Reading a minibinder interface, change by change

The starting design is a helical minibinder of 76 residues, modelled with its second and third helices against a largely hydrophobic patch on SplA/ryanodine receptor domain and SOCS box containing 1, from Clupeocephala. The target sequence may represent just one domain.

Target: MGQKVPGGIKTIDMRDPAFSPLKLELQALSHTKPSRLDLLLDMPPASLDVQVQNSWNNEDRSLNIFVKDDNKLVFHRHPVAQSTDAIRGRVGYTRGLHVWEISWAMRQRGTHAVVGVATTDAPLHSVGYTALVGSNAESWGWDLCRSKLYHDGKNHPGKSYPAFLEPDDTFIIPDSLLVVLDMDEGTLGYIVDGHYLGVAFRGLKGRKLYPVVSAVWGHCEIRIRYINGLDPEPLSLMDLCRRSVRVALGRDRLSEIHRLPLPASLKNYLLYQ

Starting design: GLEEYKRNIEEVRQLISELKAIAKGSSKPNAPELVEIFRQAQRAVERIAQAERTPESEEEIRDAKMILKVLKAFMQ

Modelled complex:
């Protein structure tokens, strides 16, 4: 439960019904989201095969991490003391809009839990307990414990995220969140509880960026689930027709497509079936 | 044939233009997104019109016409 007290440390929880005073700030942040984000999230989610193709790379990790044999979307960190450990995803993105889910139980975050993106040159291990992702010029991360963004952290102080946080506030991040990477505009942002929290990082155009997390908690298990991606190519006329019908009806009225005076094949098309 | 194809393209052009105008006049929260979708749809139909006619593009134009007519009826 978050409570605003001048001069005190506050914990903000968007699931709290009393959180409504930040509604205008969240609405303003929503206007900064990638223009095709709502379309991407309206599409049927990626198949399991696509999820695995875009999952953790068991060949690109700290030696203290392994991808689980029984669930290729999940890695496990060995309980190594005085160690911060990271793993990259299997795919480096150079173009398009990409969204993936990170599932990371709050009790398994410890003192440093960072979610972001990195190049192939980012280190995947350091001695001690640190915000490894974002500590260097090859990685960008949101520290879930401190609610701060880091990039090249030895040269730049952390920056509160979402932007409405006071410097000493904390922001409750539930067990899962979405990472939104727009390689066409070169931005990174996050979604928590269905709210786009604004642009976290800019200037990413022209890079090849991989999903990455860094962790310090022994036996933590962290899942990555690729939601979907959109290439930069223009949408077809039929894609745009489908999108227009779905936007005009709205999410709660999509079942009305069954009653439209259209052939069954077109109704199925509009429903992604 | 070719005359029907050209008529269907012109009908789709007109439907998109009308839908865009309806969206521009709307105060609903989804109106800005719909305006942008229809702007993109205008560009998409022109790409089809400039390309060589195929059985696939004929079907696409016919299907788009049907969908857009229904959408117009819904949005009016």
């Amino acid at each position: 439960m978050g409570q605003k007290v001048p001069g005190g440390i506050k914990t903000i929880d968007m699931r709290d019904p009393a959180f409504s005073p930040l509604k205008l700030e969240l609405q303003a942040l929503s206007h900064t989201k990638p223009s095709r984000l709502d379309l991407l999230l309206d599409m049927p989610p990626a198949s399991l095969d696509v999820q695995v193709q875009n999952s953790w790379n068991n060949e690109d990790r700290s030696l203290n991490i392994f991808v689980k044999d029984d669930n290729k979307l999940v890695f496990h960190r060995h309980p190594v003391a005085q160690s911060t450990d990271a793993i990259r995803g299997r795919v480096g993105y150079t173009r398009g809009l990409h969204v993936w889910e990170i599932s990371w139980a709050m009790r398994q975050r410890g003192t440093h839990a960072v979610v972001g993106v990195a190049t192939t040159d980012a280190p995947l291990h350091s001695v001690g307990y640190t915000a490894l992702v974002g500590s260097n010029a090859e990685s960008w991360g949101w520290d879930l414990c401190r609610s701060k963004l880091y990039h090249d952290g030895k040269n730049h102080p952390g920056k509160s995220y979402p932007a409405f946080l006071e410097p000493d506030d904390t922001f409750i991040i539930p067990d899962s969140l979405l990472v939104v990477l727009d390689m066409d505009e070169g931005t990174l942002g996050y979604i928590v509880d269905g709210h786009y929290l604004g642009v976290a990082f800019r200037g990413l155009k022209g890079r090849k960026l991989y999903p990455v997390v860094s962790a310090v908690w022994g036996h933590c298990e962290i899942r990555i689930r690729y939601i979907n991606g959109l290439d930069p190519e223009p949408l077809s006329l039929m894609d745009l027709c489908r999108r227009s019908v779905r936007v005009a009806l709205g999410r709660d009225r999509l079942s009305e497509i069954h009653r439209l005076p259209l052939p069954a094949s077109l109704k199925n098309y509009l429903l992604y079936q | 044939g070719l005359e029907e194809y050209k008529r269907n393209i012109e009908e789709v052009r007109q439907l998109i233009s009308e839908l865009k105008a309806i969206a521009k006049g709307s105060s609903k929260p989804n109106a800005p997104e719909l305006v942008e979708i229809f702007r993109q749809a205008q560009r998409a139909v022109e790409r089809i019109a400039q390309a060589e006619r195929t059985p696939e593009s004929e079907e696409e134009i016919r299907d788009a016409k049907m969908i857009l007519k229904v959408l117009k009826a819904f949005m009016q």

From binder helix 2, Leu34, Ile37 and Ala41 lie along the target helix that carries Leu240, Ser244 and Val247. From binder helix 3, Ile67, Val70, Leu71 and Phe74 cover a neighboring surface that includes the target's Cys241, Val245, Leu249, Leu262 and Leu266. Polar residues border this core.

Every structure and every shift in binding described here is computed, and none is measured. Each trial is made from, and compared with, the best design so far, called the reference.

1. Q: What happens when binder glutamate 33, in helix 2, changes to lysine?
A: Predicted binding is much weaker. Glu33 forms a salt bridge with the target's Arg243 and rests on Val247, though it also sits near the like-charged Asp38. With lysine, the binder cannot be placed reliably. Replacing attraction to Arg243 with repulsion is a likely cause. The starting design remains the reference.

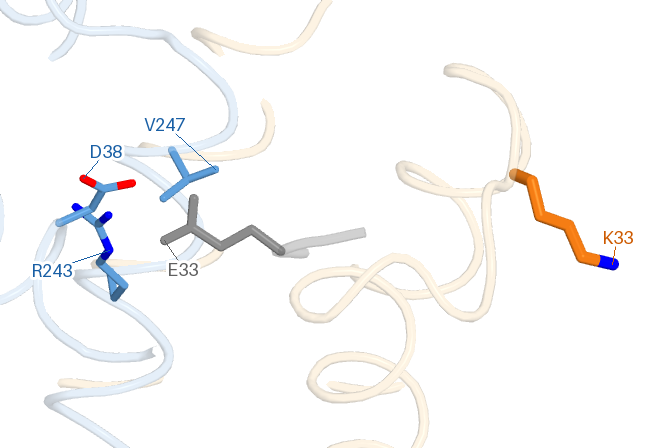
Glutamate 33 to lysine, overlaid on the earlier pose by target Asp38, Arg243 and Val247, with the old side chain gray, the new one orange and target residues blue. Only one of the repeated predictions is pictured each time, with dashes for its possible hydrogen bonds; only those that persist from model to model count as bonds in the text.

2. Q: What about alanine 64 to aspartate together with phenylalanine 74 to tyrosine, both in binder helix 3?
A: The pair is computed to be highly unfavorable and is dropped. The binder shifts. Position 64 loses the target's Leu237, position 74 leaves Ala248, Leu249 and Arg253 to graze Met238, and binder Met75 leaves Ala248. A charge pressed against leucine is a plausible culprit, but this trial cannot separate the changes.

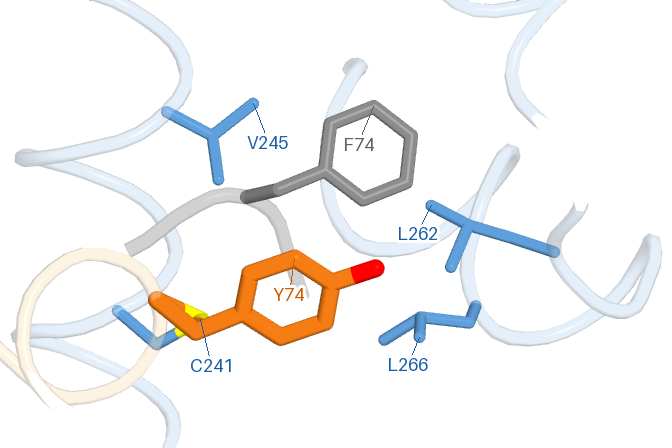
Phenylalanine 74 to tyrosine, with the old binder overlaid on the new pose by target Cys241, Val245, Leu262 and Leu266.

3. Q: How does the binder fare with glutamate 33 to alanine plus glutamate 60 to glutamine?
A: These changes are predicted to diminish binding greatly, and neither is kept. No dependable pose emerges. Alanine cannot bridge to the target's Arg243, and glutamine removes the charge from Glu60, which hydrogen-bonds in the reference to the backbone of target Met238. Either loss could be responsible.

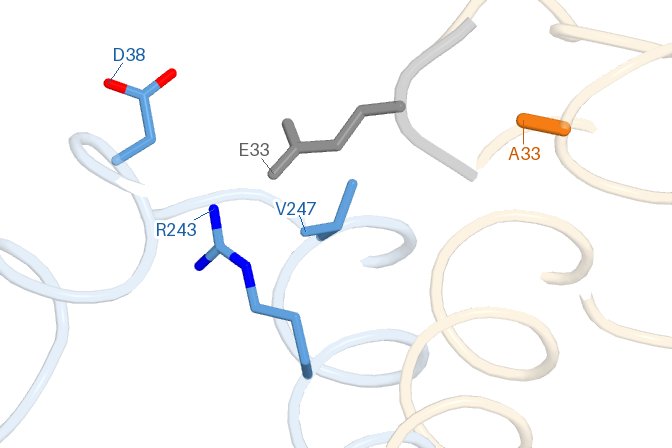
Glutamate 33 to alanine, overlaid on the earlier pose by target Asp38, Arg243 and Val247.

4. Q: What follows from methionine 66 to glutamine with phenylalanine 74 to tyrosine, both in binder helix 3?
A: Predicted binding is stronger, and this design becomes the reference. Gln66 rests on the target's Pro263 and Leu266, as methionine does. Tyr74 keeps the ring's contacts with target Ala248, Leu249 and Arg253 and adds a hydrogen bond to Arg253, while binder Met75 loses Ala248. The new bond may help, though neither change is tested alone. Tyrosine's fit here also casts suspicion on Asp64 in trial 2.

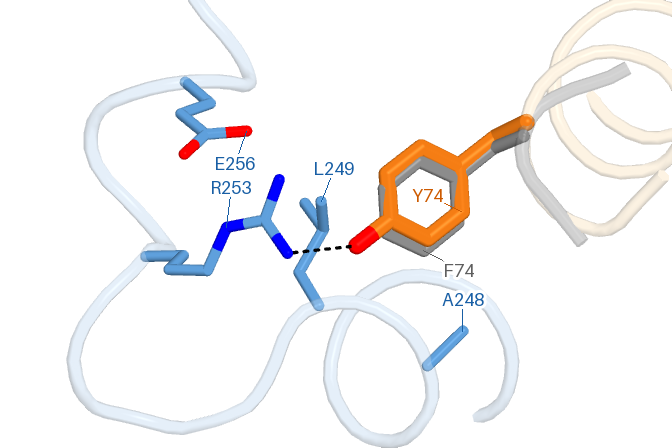
Phenylalanine 74 to tyrosine, with target Ala248, Leu249, Arg253 and Glu256.

5. Q: What does binder glutamate 33 to lysine do in this new reference?
A: It is predicted to be severely deleterious and is discarded. Again there is no trustworthy pose. The changes in helix 3 apparently cannot offset putting a positive charge opposite the target's Arg243.

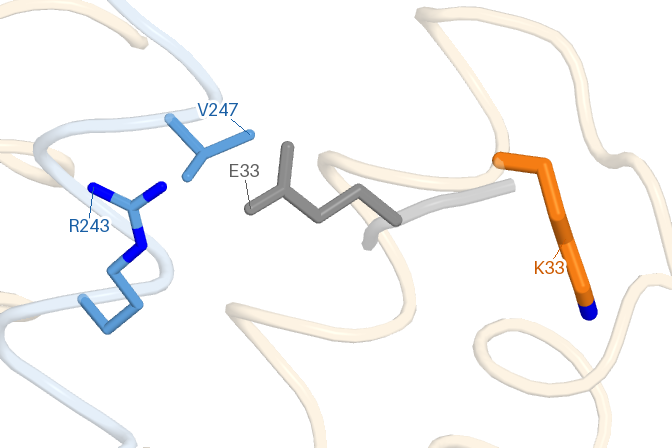
Glutamate 33 to lysine, overlaid on the earlier pose by target Arg243 and Val247.

6. Q: What is the effect of glutamate 59 to lysine, in binder helix 3?
A: The change is computed to be unfavorable, so Glu59 stays. Neither side chain touches the target consistently, and the contacts offer no explanation. Longer-range electrostatics or an effect on the binder's own helix is possible.

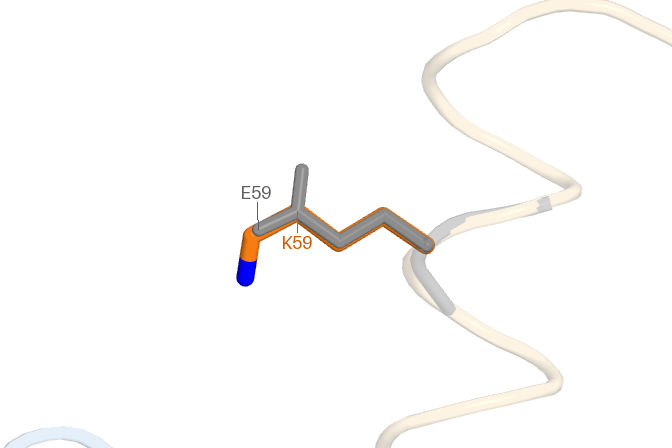
Glutamate 59 to lysine, with no target residue near enough to draw.

7. Q: And glutamine 40 to alanine, in binder helix 2?
A: Predicted binding is weaker, and the reference stands. Both residues contact the target's Leu240, so no lost partner accounts for the result. The shorter alanine may simply cover less of that leucine.

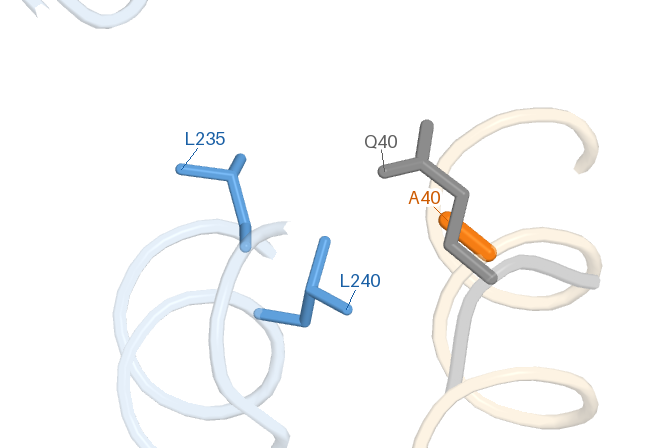
Glutamine 40 to alanine, with target Leu235 and Leu240.

8. Q: How does binder glutamate 33 to phenylalanine turn out?
A: It is predicted to diminish binding and is set aside. The salt bridge to the target's Arg243 disappears, and the ring only brushes Asp38 and Val247. The penalty is smaller than with lysine, perhaps because a neutral ring forfeits the attraction without adding repulsion.

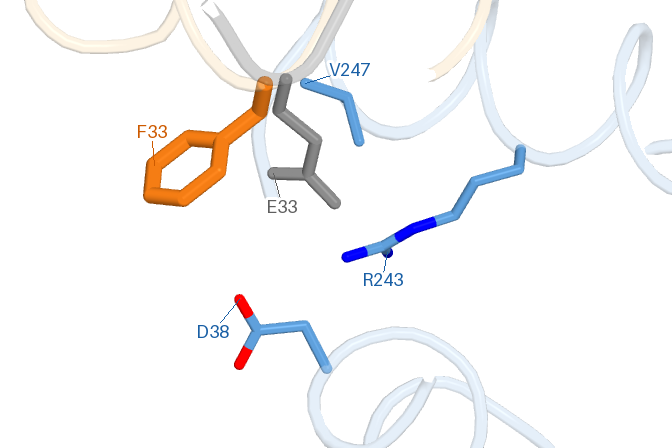
Glutamate 33 to phenylalanine, with target Asp38, Arg243 and Val247.

9. Q: What comes of glutamate 60 to alanine, in binder helix 3?
A: Predicted binding is far weaker, so Glu60 is retained. Glutamate both packs against the target's Met238 and hydrogen-bonds to its backbone, whereas the alanine variant has no reliable pose. Backbone amides at the start of a helix are good partners for a carboxylate, so Glu60 probably anchors the binder by capping this target helix.

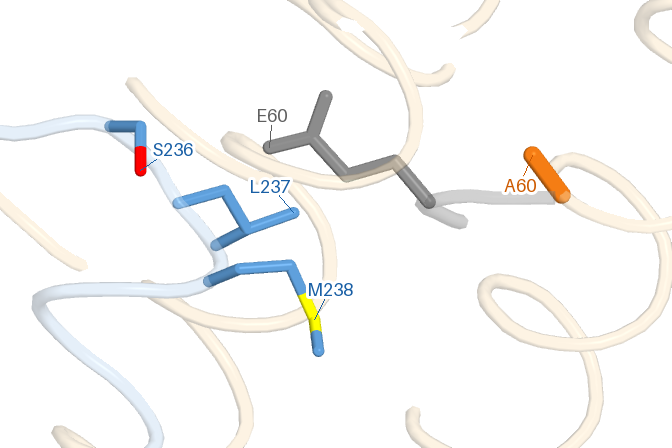
Glutamate 60 to alanine, overlaid on the earlier pose by target Ser236, Leu237 and Met238.

10. Q: What happens with asparagine 30 to aspartate, in binder helix 2?
A: The change is predicted to be neutral and is not adopted. Aspartate still touches the target's Val247 but, lacking an amide donor, loses the hydrogen bond to its backbone. Binder Met75 meanwhile regains target Ala248. The bond seems either dispensable or compensated.

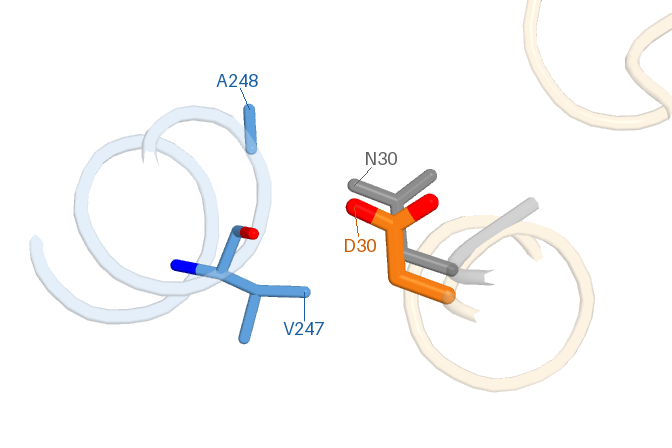
Asparagine 30 to aspartate, with target Val247 and Ala248.

11. Q: What does binder glutamine 40 to glutamate do?
A: It is predicted to boost binding, and the variant becomes the reference. Glu40 keeps the contact with the target's Leu240 and gains a salt bridge to Arg36, in a target loop. Glutamine and glutamate are nearly the same shape, so the added charge is the likely source of the gain.

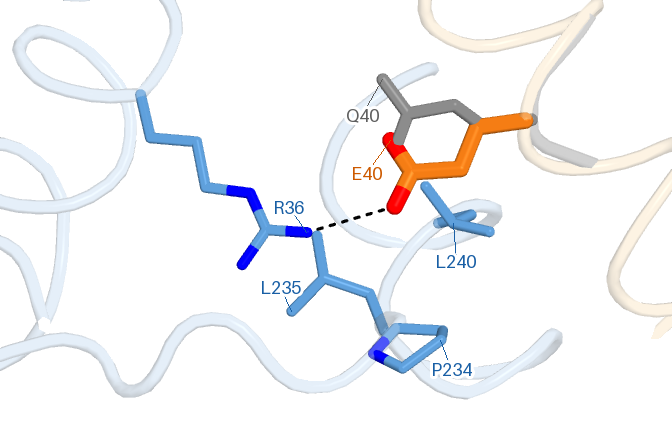
Glutamine 40 to glutamate, with target Arg36, Pro234, Leu235 and Leu240.

12. Q: How does the binder respond to glutamate 33 to arginine?
A: The change is computed to be strongly unfavorable and is rejected. Arg33 finds no lasting partner on the target, giving up both Arg243 and Val247, and binder Glu40 loses its bridge to target Arg36. As with lysine, repulsion from Arg243 probably disturbs more than the one position.

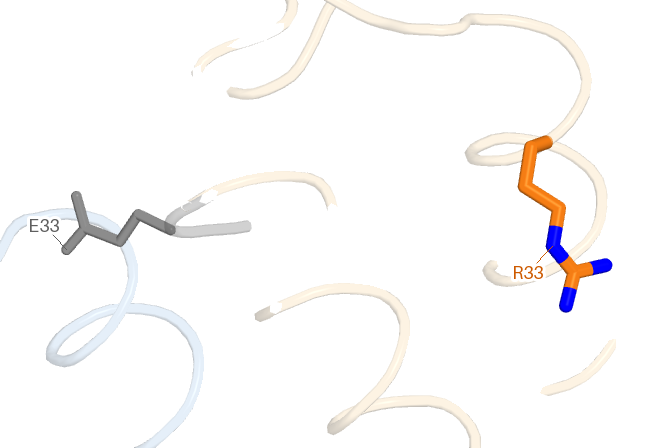
Glutamate 33 to arginine, with the old binder overlaid on the new pose and no target residue near enough to draw.

13. Q: What about aspartate 63 to threonine, in binder helix 3?
A: Predicted binding is about the same, and Asp63 stays. Threonine rests on the same target residues, Met238 and Leu266. Binder Ile67 loses its packing on both, and Asn30 its packing on target Val247, without a clear net cost. Position 63 does not seem to need a charge.

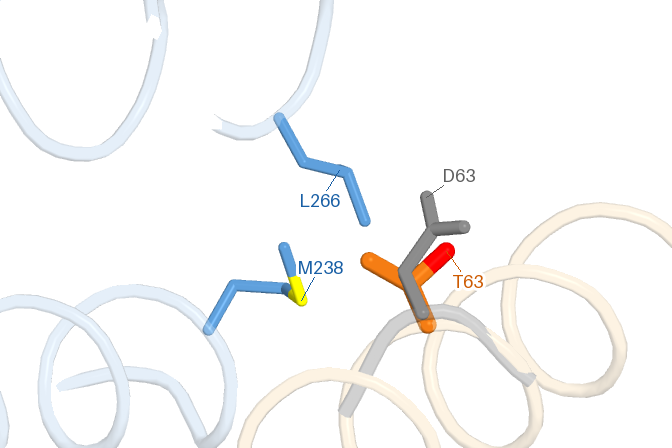
Aspartate 63 to threonine, with target Met238 and Leu266.

14. Q: What results from alanine 31 to glycine with valine 45 to leucine, both in binder helix 2?
A: Together they are predicted to be neutral, leaving the reference unchanged. Position 31 has no stable target contact either way. Val45 packs against the target's Leu237 in the reference, while the larger leucine only grazes it, so extra bulk brings no closer fit.

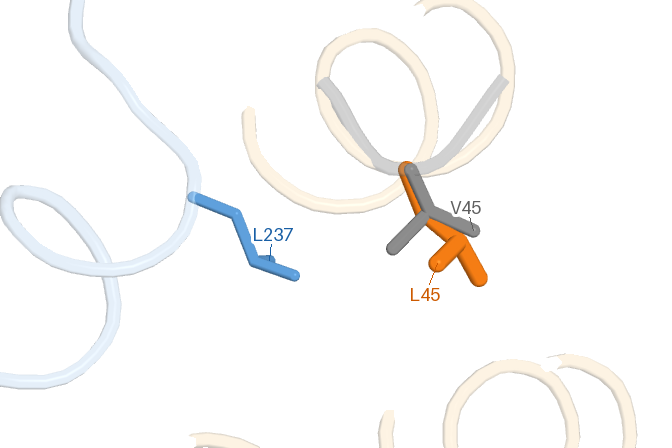
Valine 45 to leucine, with target Leu237.

15. Q: How do glutamate 60 to lysine and aspartate 63 to glutamate play out together in the binder?
A: The pair is predicted to be deleterious and is not carried forward. Lys60 still packs on the target's Met238 but loses the backbone hydrogen bonds that Glu60 now makes to Leu237 and Met238. Glu63 keeps target Met238 and Leu266. Elsewhere, binder Glu40 loses Arg36 and Gln66 loses Pro263. The missing cap is a plausible cause, and lysine's packing may explain why the drop is milder than with alanine, but neither change is isolated.

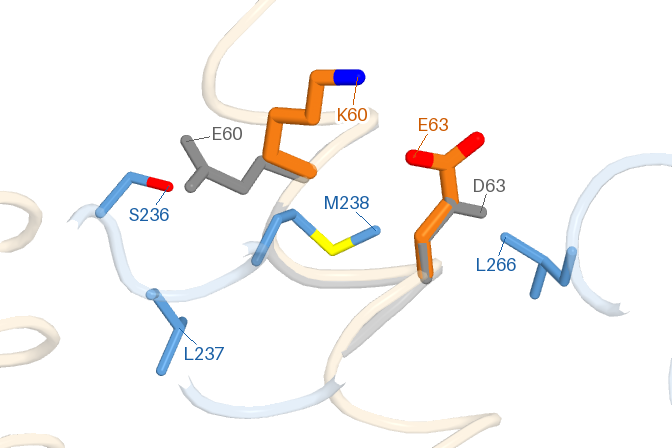
Glutamate 60 to lysine and aspartate 63 to glutamate, with target Ser236, Leu237, Met238 and Leu266.

16. Q: What happens when leucine 68, in binder helix 3, changes to glutamate?
A: Predicted binding is much weaker, and Leu68 is kept. Leucine lies against the target's Cys241 in the hydrophobic core, and glutamate leaves the binder without a credible pose. Burying an unpaired charge is probably too costly, and it may also upset the binder's own packing.

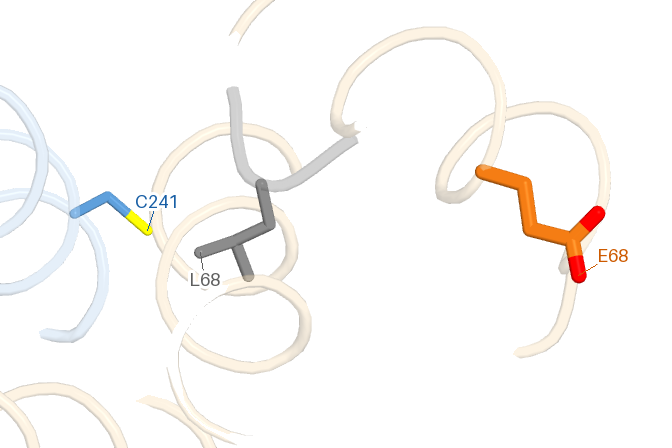
Leucine 68 to glutamate, overlaid on the earlier pose by target Cys241.

The best design overall comes from trial 11 and carries methionine 66 to glutamine, phenylalanine 74 to tyrosine and glutamine 40 to glutamate. Its predicted binding is much stronger than the starting design's, and its interface is modelled with confidence.

Final design: GLEEYKRNIEEVRQLISELKAIAKGSSKPNAPELVEIFREAQRAVERIAQAERTPESEEEIRDAKQILKVLKAYMQ

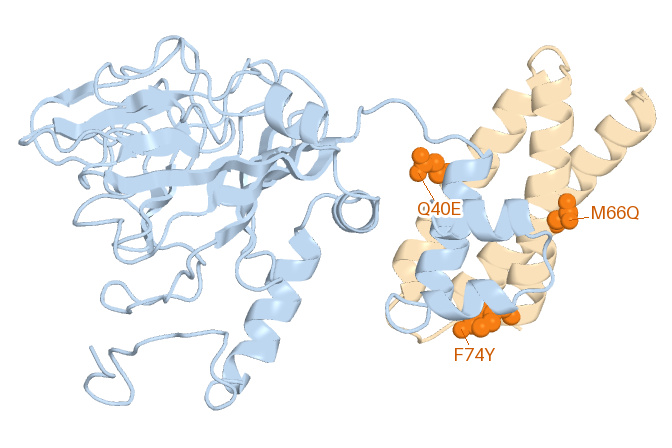
The final complex, with the target pale blue, the binder pale orange and side chains that differ from the start as orange spheres.

For this target, the predictions favor a hydrophobic core edged by well-placed carboxylates. Binder Leu34, Ile37, Ile67, Val70 and Leu71 make up much of that core, although no trial tests them. Nonpolar Leu68 suits the target's Cys241, and Ala64 probably suits Leu237.

Around the core, the predictions favor glutamate at binder position 33 for target Arg243, at 40 for Arg36, and at 60 for the backbone of Leu237 and Met238. Tyrosine at 74, which packs and hydrogen-bonds to target Arg253, is favored in combination with glutamine at 66. Binder positions 30 and 63 tolerate the modest substitutions tried, as do 31 and 45 together.

The predictions argue against a positive charge at binder position 33, alanine at 40 or 60, lysine at 59, and an acidic side chain at 68 or, less certainly, at 64.